# A nanobody against a Haladaptatus DUF1440 protein

The target was a DUF1440 domain-containing protein from Haladaptatus.

Target sequence: MASNVKNGFVGGLFSTVVMTVFRESVSVSYPPTADFLARYVGGNPDEHPLGAFFLHALYGAVAGGFFSVAFGEGSNSALNAETEGTIAGLGYGLLLSIFGERVMLGRLVGMTLEEDESTIFHAGHAIYGIALGAWVGSRS

Starting nanobody, numbered sequentially along its chain: QVQLQESGGGLVQPGGSLRLSCAASGDVSSILHVGWYRQSPGKQRELVATIFISGRTKHVYSVKGRFTISRENAKNAWYLQMNSLKPEDTGVYYCHAKLFLFFNSWGQGTQVTVSS

In silico complex, binder last:
């Protein structure tokens, strides 16, 4: 149980880095954590690089830990664990993306992404979910 | 660390043109993309155009067809060609570089005034 959570935490951290490399390369948008810090601490999103990174990585790692616990309890199907993990991870990443865009950005921060930035946002979280799911599934 | 210096601003008549320049120094190899932003009096700073390391560009709707962002790799310089200028384009134009892990750098800005 403890090692499963640790595996998910590490996987979530790794997957956040993968997503971040992708998004930083193709997007002008900051992560929701930068916008969150600007809203509640002050200044502009670009003024919080260290805070935004640590909060984003922590969120990704915690979400990974939660995924690992939930996936471990649900891995009873006929598919192999890596395939199940990847499928479940993709769905989880997309749900986190919808939550992130609508609740975190929309309600807590009060901003809406342009359509192209929204598409990149969802693609990044799909990458996060696939990486997380494959990581966790391959170690189950 | 990256330092940015803008130049090329000034006073111009409506319909005129200006070319803004942004020169980068320091760790320029870590730059992912460069953008131009503007701040009009009483308003917030807004994106105008961005050029990514891949060469892909993005321009906001209000300047599409009038402004062109470009890059000169040999000089570590970026340009904003502004044609068909309107009074609403008046403001301070800032060069912005985005680096890995959300780090970024701003220039000090160059004033563009479009007035009869």
């Amino acid at each position: 149980m403890a090692s499963n959570v640790k595996n998910g935490f590490v996987g979530g951290l790794f997957s956040t880095v993968v997503m971040t490399v992708f998004r930083e390369s193709v997007s002008v948008s900051y992560p929701p954590t930068a916008d969150f810090l600007a809203r509640y601490v002050g200044g502009n999103p670009d003024e919080h690089p260290l805070g935004a990174f640590f909060l984003h990585a922590l969120y990704g790692a915690v979400a990974g830990g939660f995924f690992s616990v939930a996936f471990g309890e649900g891995s009873n199907s006929a598919l192999n664990a890596e395939t199940e993990g990847t499928i479940a991870g993709l769905g989880y990443g997309l749900l986190l993306s919808i939550f992130g865009e609508r609740v975190m950005l929309g309600r807590l921060v009060g901003m809406t992404l342009e359509e192209d930035e929204s598409t990149i946002f969802h693609a990044g979280h799909a990458i996060y979910g696939i990486a997380l799911g494959a990581w966790v599934g391959s170690r189950s | 660390q990256v330092q940015l210096q803008e130049s090329g601003g000034g006073l111009v008549q409506p319909g005129g043109s200006l070319r803004l320049s942004c020169a980068a120094s320091g760790d320029v190899s870590s730059i992912l993309h460069v953008g131009w932003y503007r701040q009009s009096p009483g308003k917030q700073r807004e994106l105008v155009a961005t050029i990514f390391i891949s060469g892909r560009t993005k321009h906001v709707y209000s300047v599409k067809g009038r402004f062109t962002i470009s890059r000169e790799n040999a000089k570590n310089a970026w340009y904003l060609q502004m044609n068909s200028l309107k009074p609403e384009d008046t403001g301070v134009y800032y060069c912005h570089a985005k680096l890995f892990l959300f780090f970024n750098s701003w220039g000090q800005g160059t004033q563009v005034t479009v007035s009869s």

All structures and binding outcomes described here were predicted by computation, and none was measured in an experiment.

## CDR3 and the target surface around E24

The nanobody mutation K98R, in CDR3, raised predicted affinity. Lysine had hydrogen-bonded to the backbone of target S29 and rested against Y30. Arginine kept both contacts, adding a salt bridge to target E24 and hydrogen bonds to Y30 and the V28 backbone. Its broad guanidinium group probably helped by reaching several acceptors at once. This variant became the template, the design on which further mutations were made and judged.

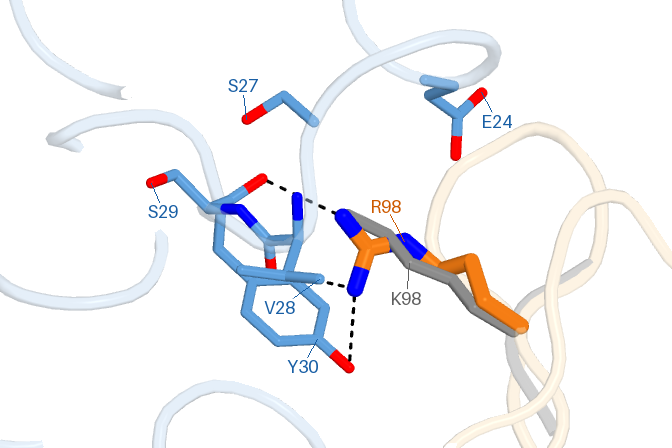
K98R beside target E24, V28, S29 and Y30, with the old side chain gray, the new one orange and target residues blue. Only one of the repeated predictions is pictured each time, with dashes for its possible hydrogen bonds; the discussion ignores those that don't recur across predictions.

L101A, also in CDR3, left the ranking about the same, and the template was kept. Alanine, like leucine, touched target F53 and hydrogen-bonded through its backbone to E24, suggesting that the larger side chain contributed little.

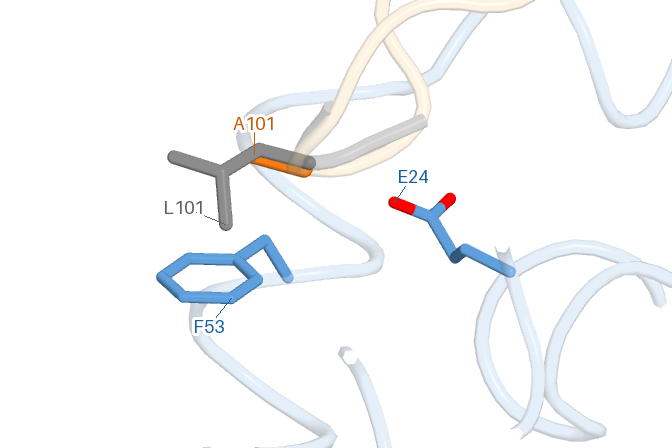
L101A with target E24 and F53.

F52M/N104W was far less likely to bind, by the model. In the template, F52 of CDR2 lay against target V26, S27 and V28, while N104 of CDR3 hydrogen-bonded to the backbone of target D46. The variant could not be placed reliably on the target, and the effects of its two mutations could not be separated.

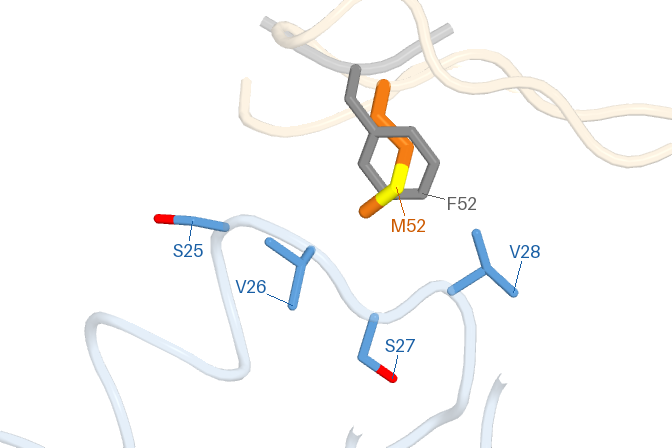
F52M with target S25, V26, S27 and V28.

With R98L, predicted affinity fell steeply, and no dependable binding geometry emerged. A leucine side chain can supply neither arginine's salt bridge to target E24 nor its hydrogen bonds to the V28–Y30 loop. It may also have shielded those polar groups from water without offering them a partner.

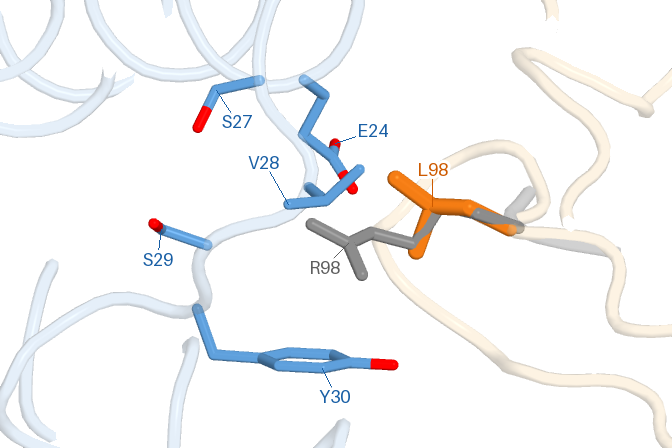
R98L laid onto the earlier design's pose, near target E24 and S27–Y30.

## CDR3 and the patch around target P49 and F53

The CDR3 variant L101Y/F102L ranked lower than the template. Tyrosine preserved the contacts of position 101. Leucine at 102 still met target E24, P31 and P49 but no longer reached T20, Y30 or F53, and binder R98 lost its hydrogen bond to the target V28 backbone. The missing ring at 102 seemed the likelier cause, although it was not tested alone.

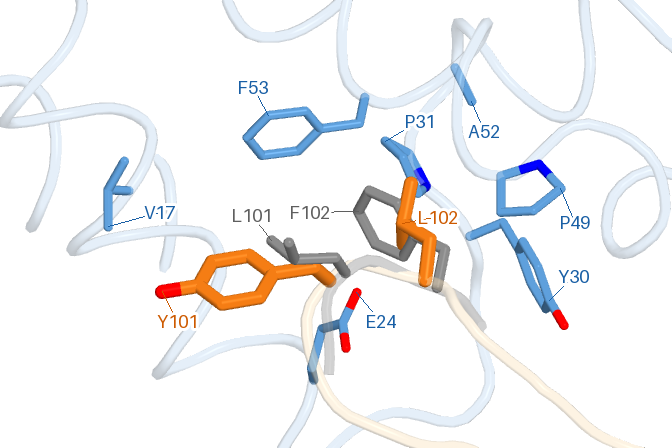
L101Y/F102L with target E24, Y30, P31, P49 and F53.

Predicted affinity also fell with R98G/F103L. Glycine gave up all of arginine's contacts, leucine at 103 retained target P49 but lost L50, and H33 in CDR1 lost its hydrogen bond to the target S27 backbone. Either mutation could have contributed. The contacts did not explain why this pair cost less than R98L alone.

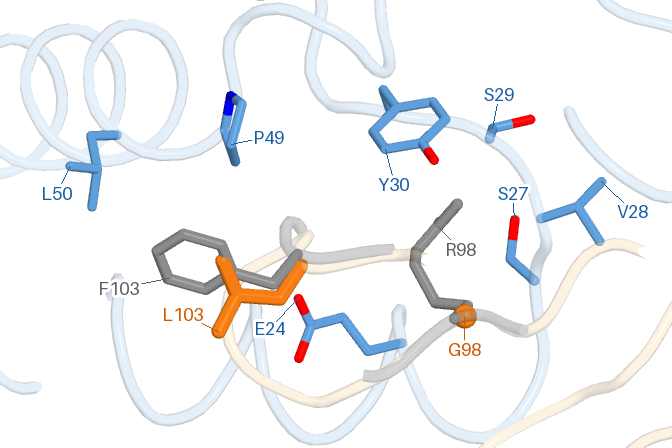
R98G/F103L with target E24, S27–Y30, P49 and L50.

R56L/F102W was about as likely to bind as the template, by the model, and was not adopted. Tryptophan kept the partners of F102 and also reached target H56. In CDR2, leucine replaced the hydrogen bond from R56 to the target V26 backbone with simple packing. Binder F52 exchanged target V28 for S25, H33 lost its bond to target S27, and K58 lost its salt bridge to target E114. Gains and losses may have cancelled.

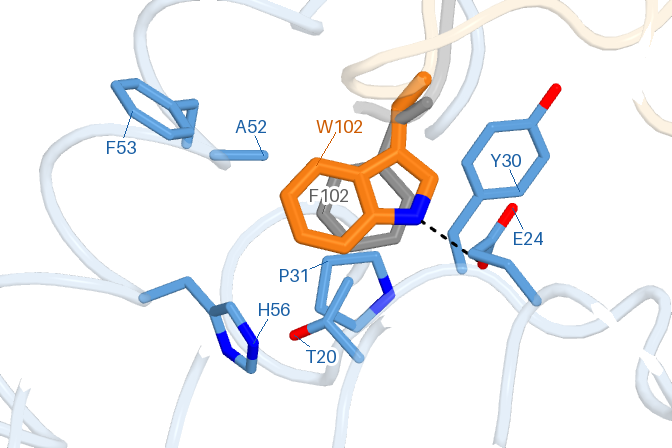
F102W among target T20, E24, Y30, P31, F53 and H56.

## The binder's loops along target V21–V28

F52L lowered predicted affinity, even though leucine touched the same target residues, V26, S27 and V28. Its neighbors shifted: binder R56 gained salt bridges to target D116 and E117, and K58 traded its bridge to target E117 for contact with V28. Meanwhile binder H33 left V28, and R98 lost its bridge to target E24. The flat ring may have held the interface in an arrangement that branched leucine could not support.

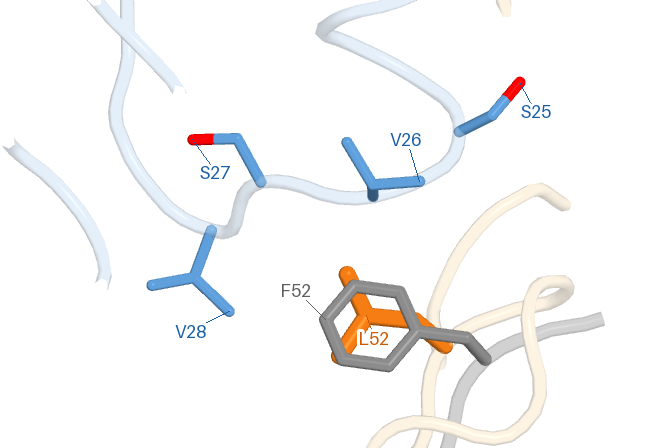
F52L against target S25–V28.

L32W/F100P ranked higher and became the template. In CDR1, leucine had touched only target E24, whereas the larger tryptophan covered S25 as well. In CDR3, F100 had merely grazed E24, and proline made no lasting contact. Binder F102 gained target H56, while the backbone hydrogen bonds from L101 and F102 to E24 disappeared. Wider packing by the indole, a loop reshaped by proline, or both could have accounted for the gain.

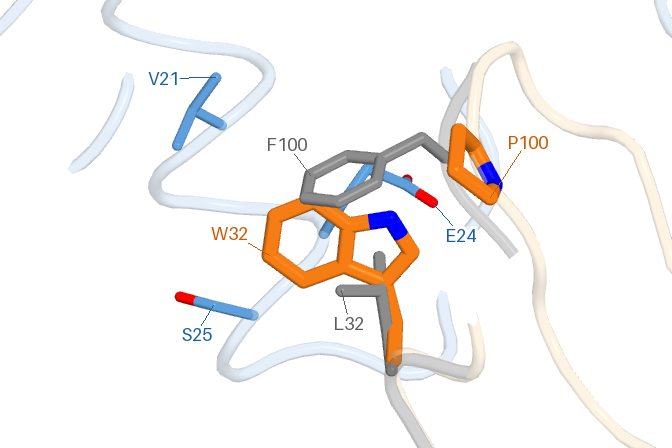
L32W/F100P with target V21, E24 and S25.

## CDR3 between target Y30 and D46–L50

F103E made binding far less likely, by the model, and yielded no trustworthy complex. Phenylalanine had covered target P49 and L50. These nonpolar side chains offer a carboxylate nothing in return for the water it must shed, and repulsion from target D46 may have added to the cost.

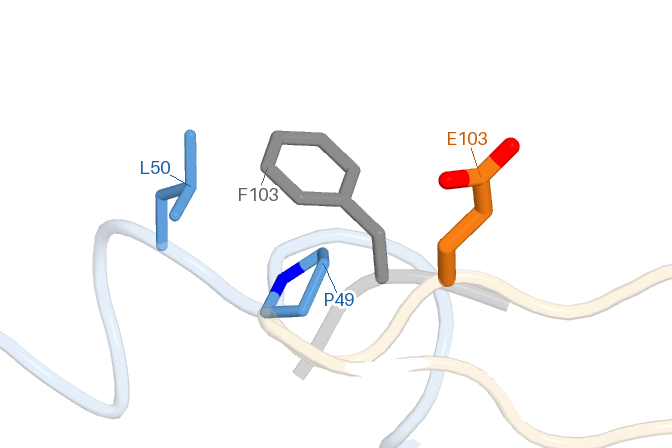
F103E beside target P49 and L50.

R98P/F102Y ranked far lower, again without a reliable placement. Proline removed the side chain that had engaged target E24 and the V28–Y30 loop, and may have distorted the backbone. Tyrosine added a hydroxyl to a ring surrounded by target residues including P31, A52 and F53. The earlier R98L result suggested that losing arginine could suffice, leaving the effect of tyrosine unknown.

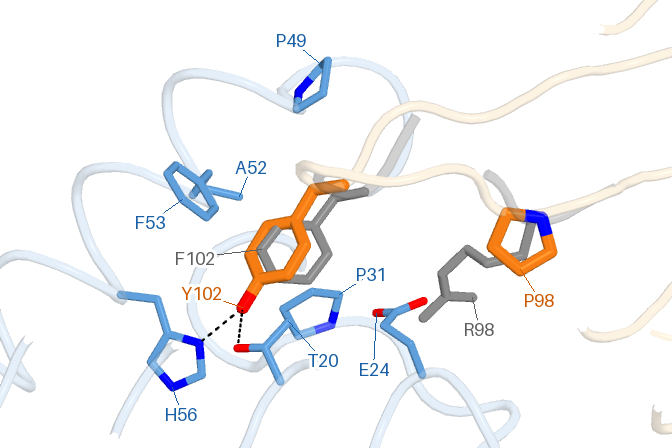
R98P/F102Y with target T20, E24, P31, P49, A52, F53 and H56.

Predicted affinity rose with S54A/N104S, and both mutations entered the template. Position 54 in CDR2 made no persistent contact as either residue. At 104, asparagine's hydrogen bond to the target D46 backbone gave way to one from serine to target Y30. Binder R98 settled against target E24 while losing its bond to the S29 backbone. The shorter serine may have fitted better beside Y30, but an indirect effect of alanine remained possible.

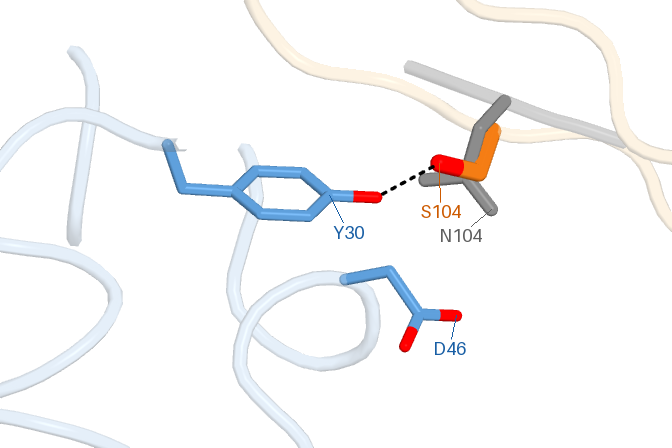
N104S with target Y30 and D46.

## The target's E24–V28 stretch and neighboring helices

F52L/F103G ranked far below the new template. Leucine at 52 lost target S25, and glycine at 103 lost L50 and only brushed P49. Binder W32 left target V21, and H33 let go of target S27 and V28. New contacts from binder I53 to target S25 and from R56 to target D116 did not compensate. F52L alone had been less costly on an earlier template, so stripping away the ring at 103 probably deepened the loss.

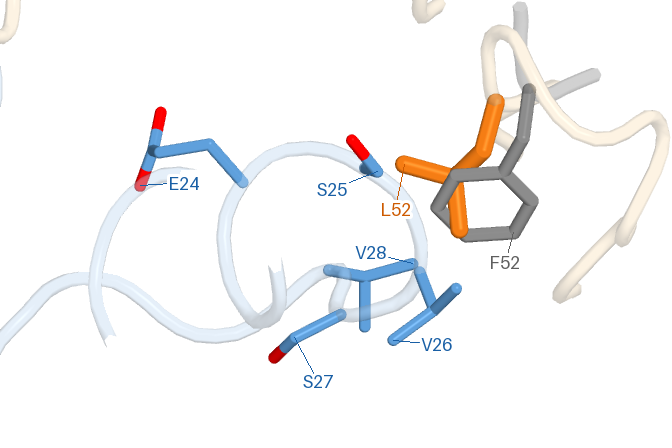
F52L with target E24–V28.

R56Q/R98K brought a large fall in predicted affinity. Glutamine lost the hydrogen bond to the target V26 backbone, and lysine kept only the salt bridge to target E24. Binder S104 gained a hydrogen bond to target D46, but W32 lost target V21 and H33 lost target S27 and V28. Together with K98R, this suggested that charge was only part of arginine's value at 98, though R56Q may have shared the blame.

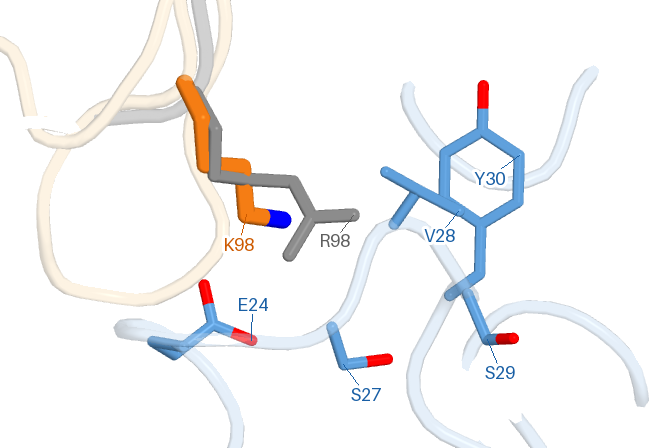
R98K near target E24 and S27–Y30.

By the model, F52H/L101H was much less likely to bind, and its position on the target was uncertain. More polar imidazoles replaced the phenyl ring along target S25–V28 and the leucine against target F53. The tolerance of L101A and the cost of F52L pointed toward position 52, although histidine at 101 could have carried its own penalty.

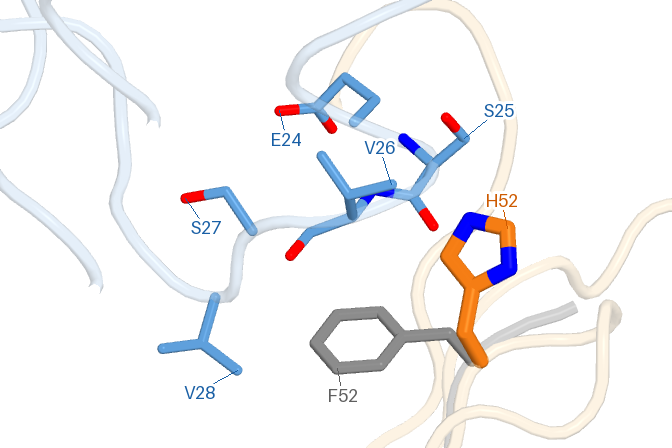
F52H laid onto the earlier design's pose, beside target E24–V28.

W32L/F103R ranked lower than the template. Leucine at 32 kept target E24 but lost V21 and S25, while arginine at 103 lost L50 and scarcely reached P49. Binder R98 also lost its packing against target E24. The backbone bonds from binder L101 and F102 to E24 returned, and S104 bonded to target D46, but these apparently did not repay the lost aromatic packing.

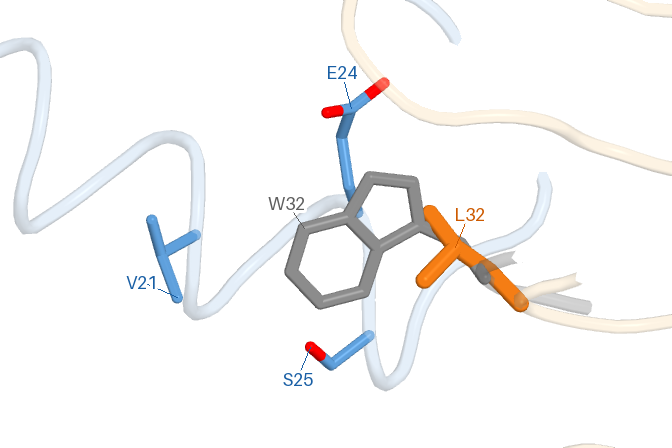
W32L with target V21, E24 and S25.

## The interface as a whole

The best design was the template carrying L32W/S54A/K98R/F100P/N104S. It ranked far above the starting nanobody, and its interface was predicted with confidence.

Final sequence: QVQLQESGGGLVQPGGSLRLSCAASGDVSSIWHVGWYRQSPGKQRELVATIFIAGRTKHVYSVKGRFTISRENAKNAWYLQMNSLKPEDTGVYYCHARLPLFFSSWGQGTQVTVSS

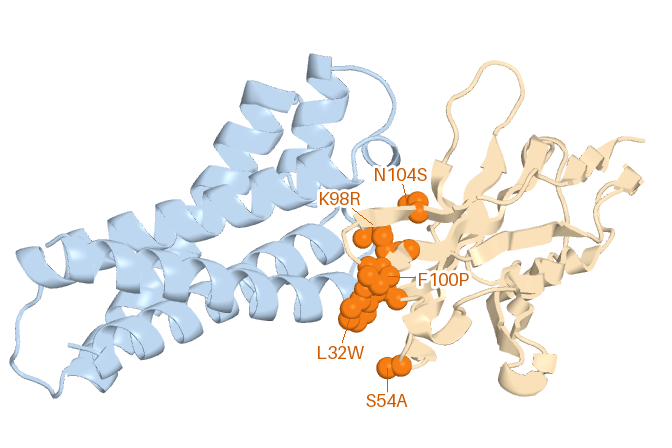
The final complex, with the target pale blue, the binder pale orange and side chains that differ from the start as orange spheres.

The predictions favored a polar anchor surrounded by aromatic side chains. The anchor was binder R98, which joined target E24 to the V28–Y30 loop. Binder F52 suited target S25–V28, and F103 suited the nonpolar P49 and L50. Paired mutations gave less direct support for a large ring at 102, between target P31 and F53, for tryptophan at 32, over target V21, E24 and S25, and for serine at 104, beside target Y30. Binder H33, K58 and W106 supplied further polar contacts but were never varied, while position 101 tolerated alanine.

The predictions disfavored replacing R98, exchanging F52 for an aliphatic side chain, or putting a negative charge at 103. Every variant that removed an aromatic ring at 32, 52, 102 or 103 ranked lower, even when new hydrogen bonds or salt bridges formed elsewhere.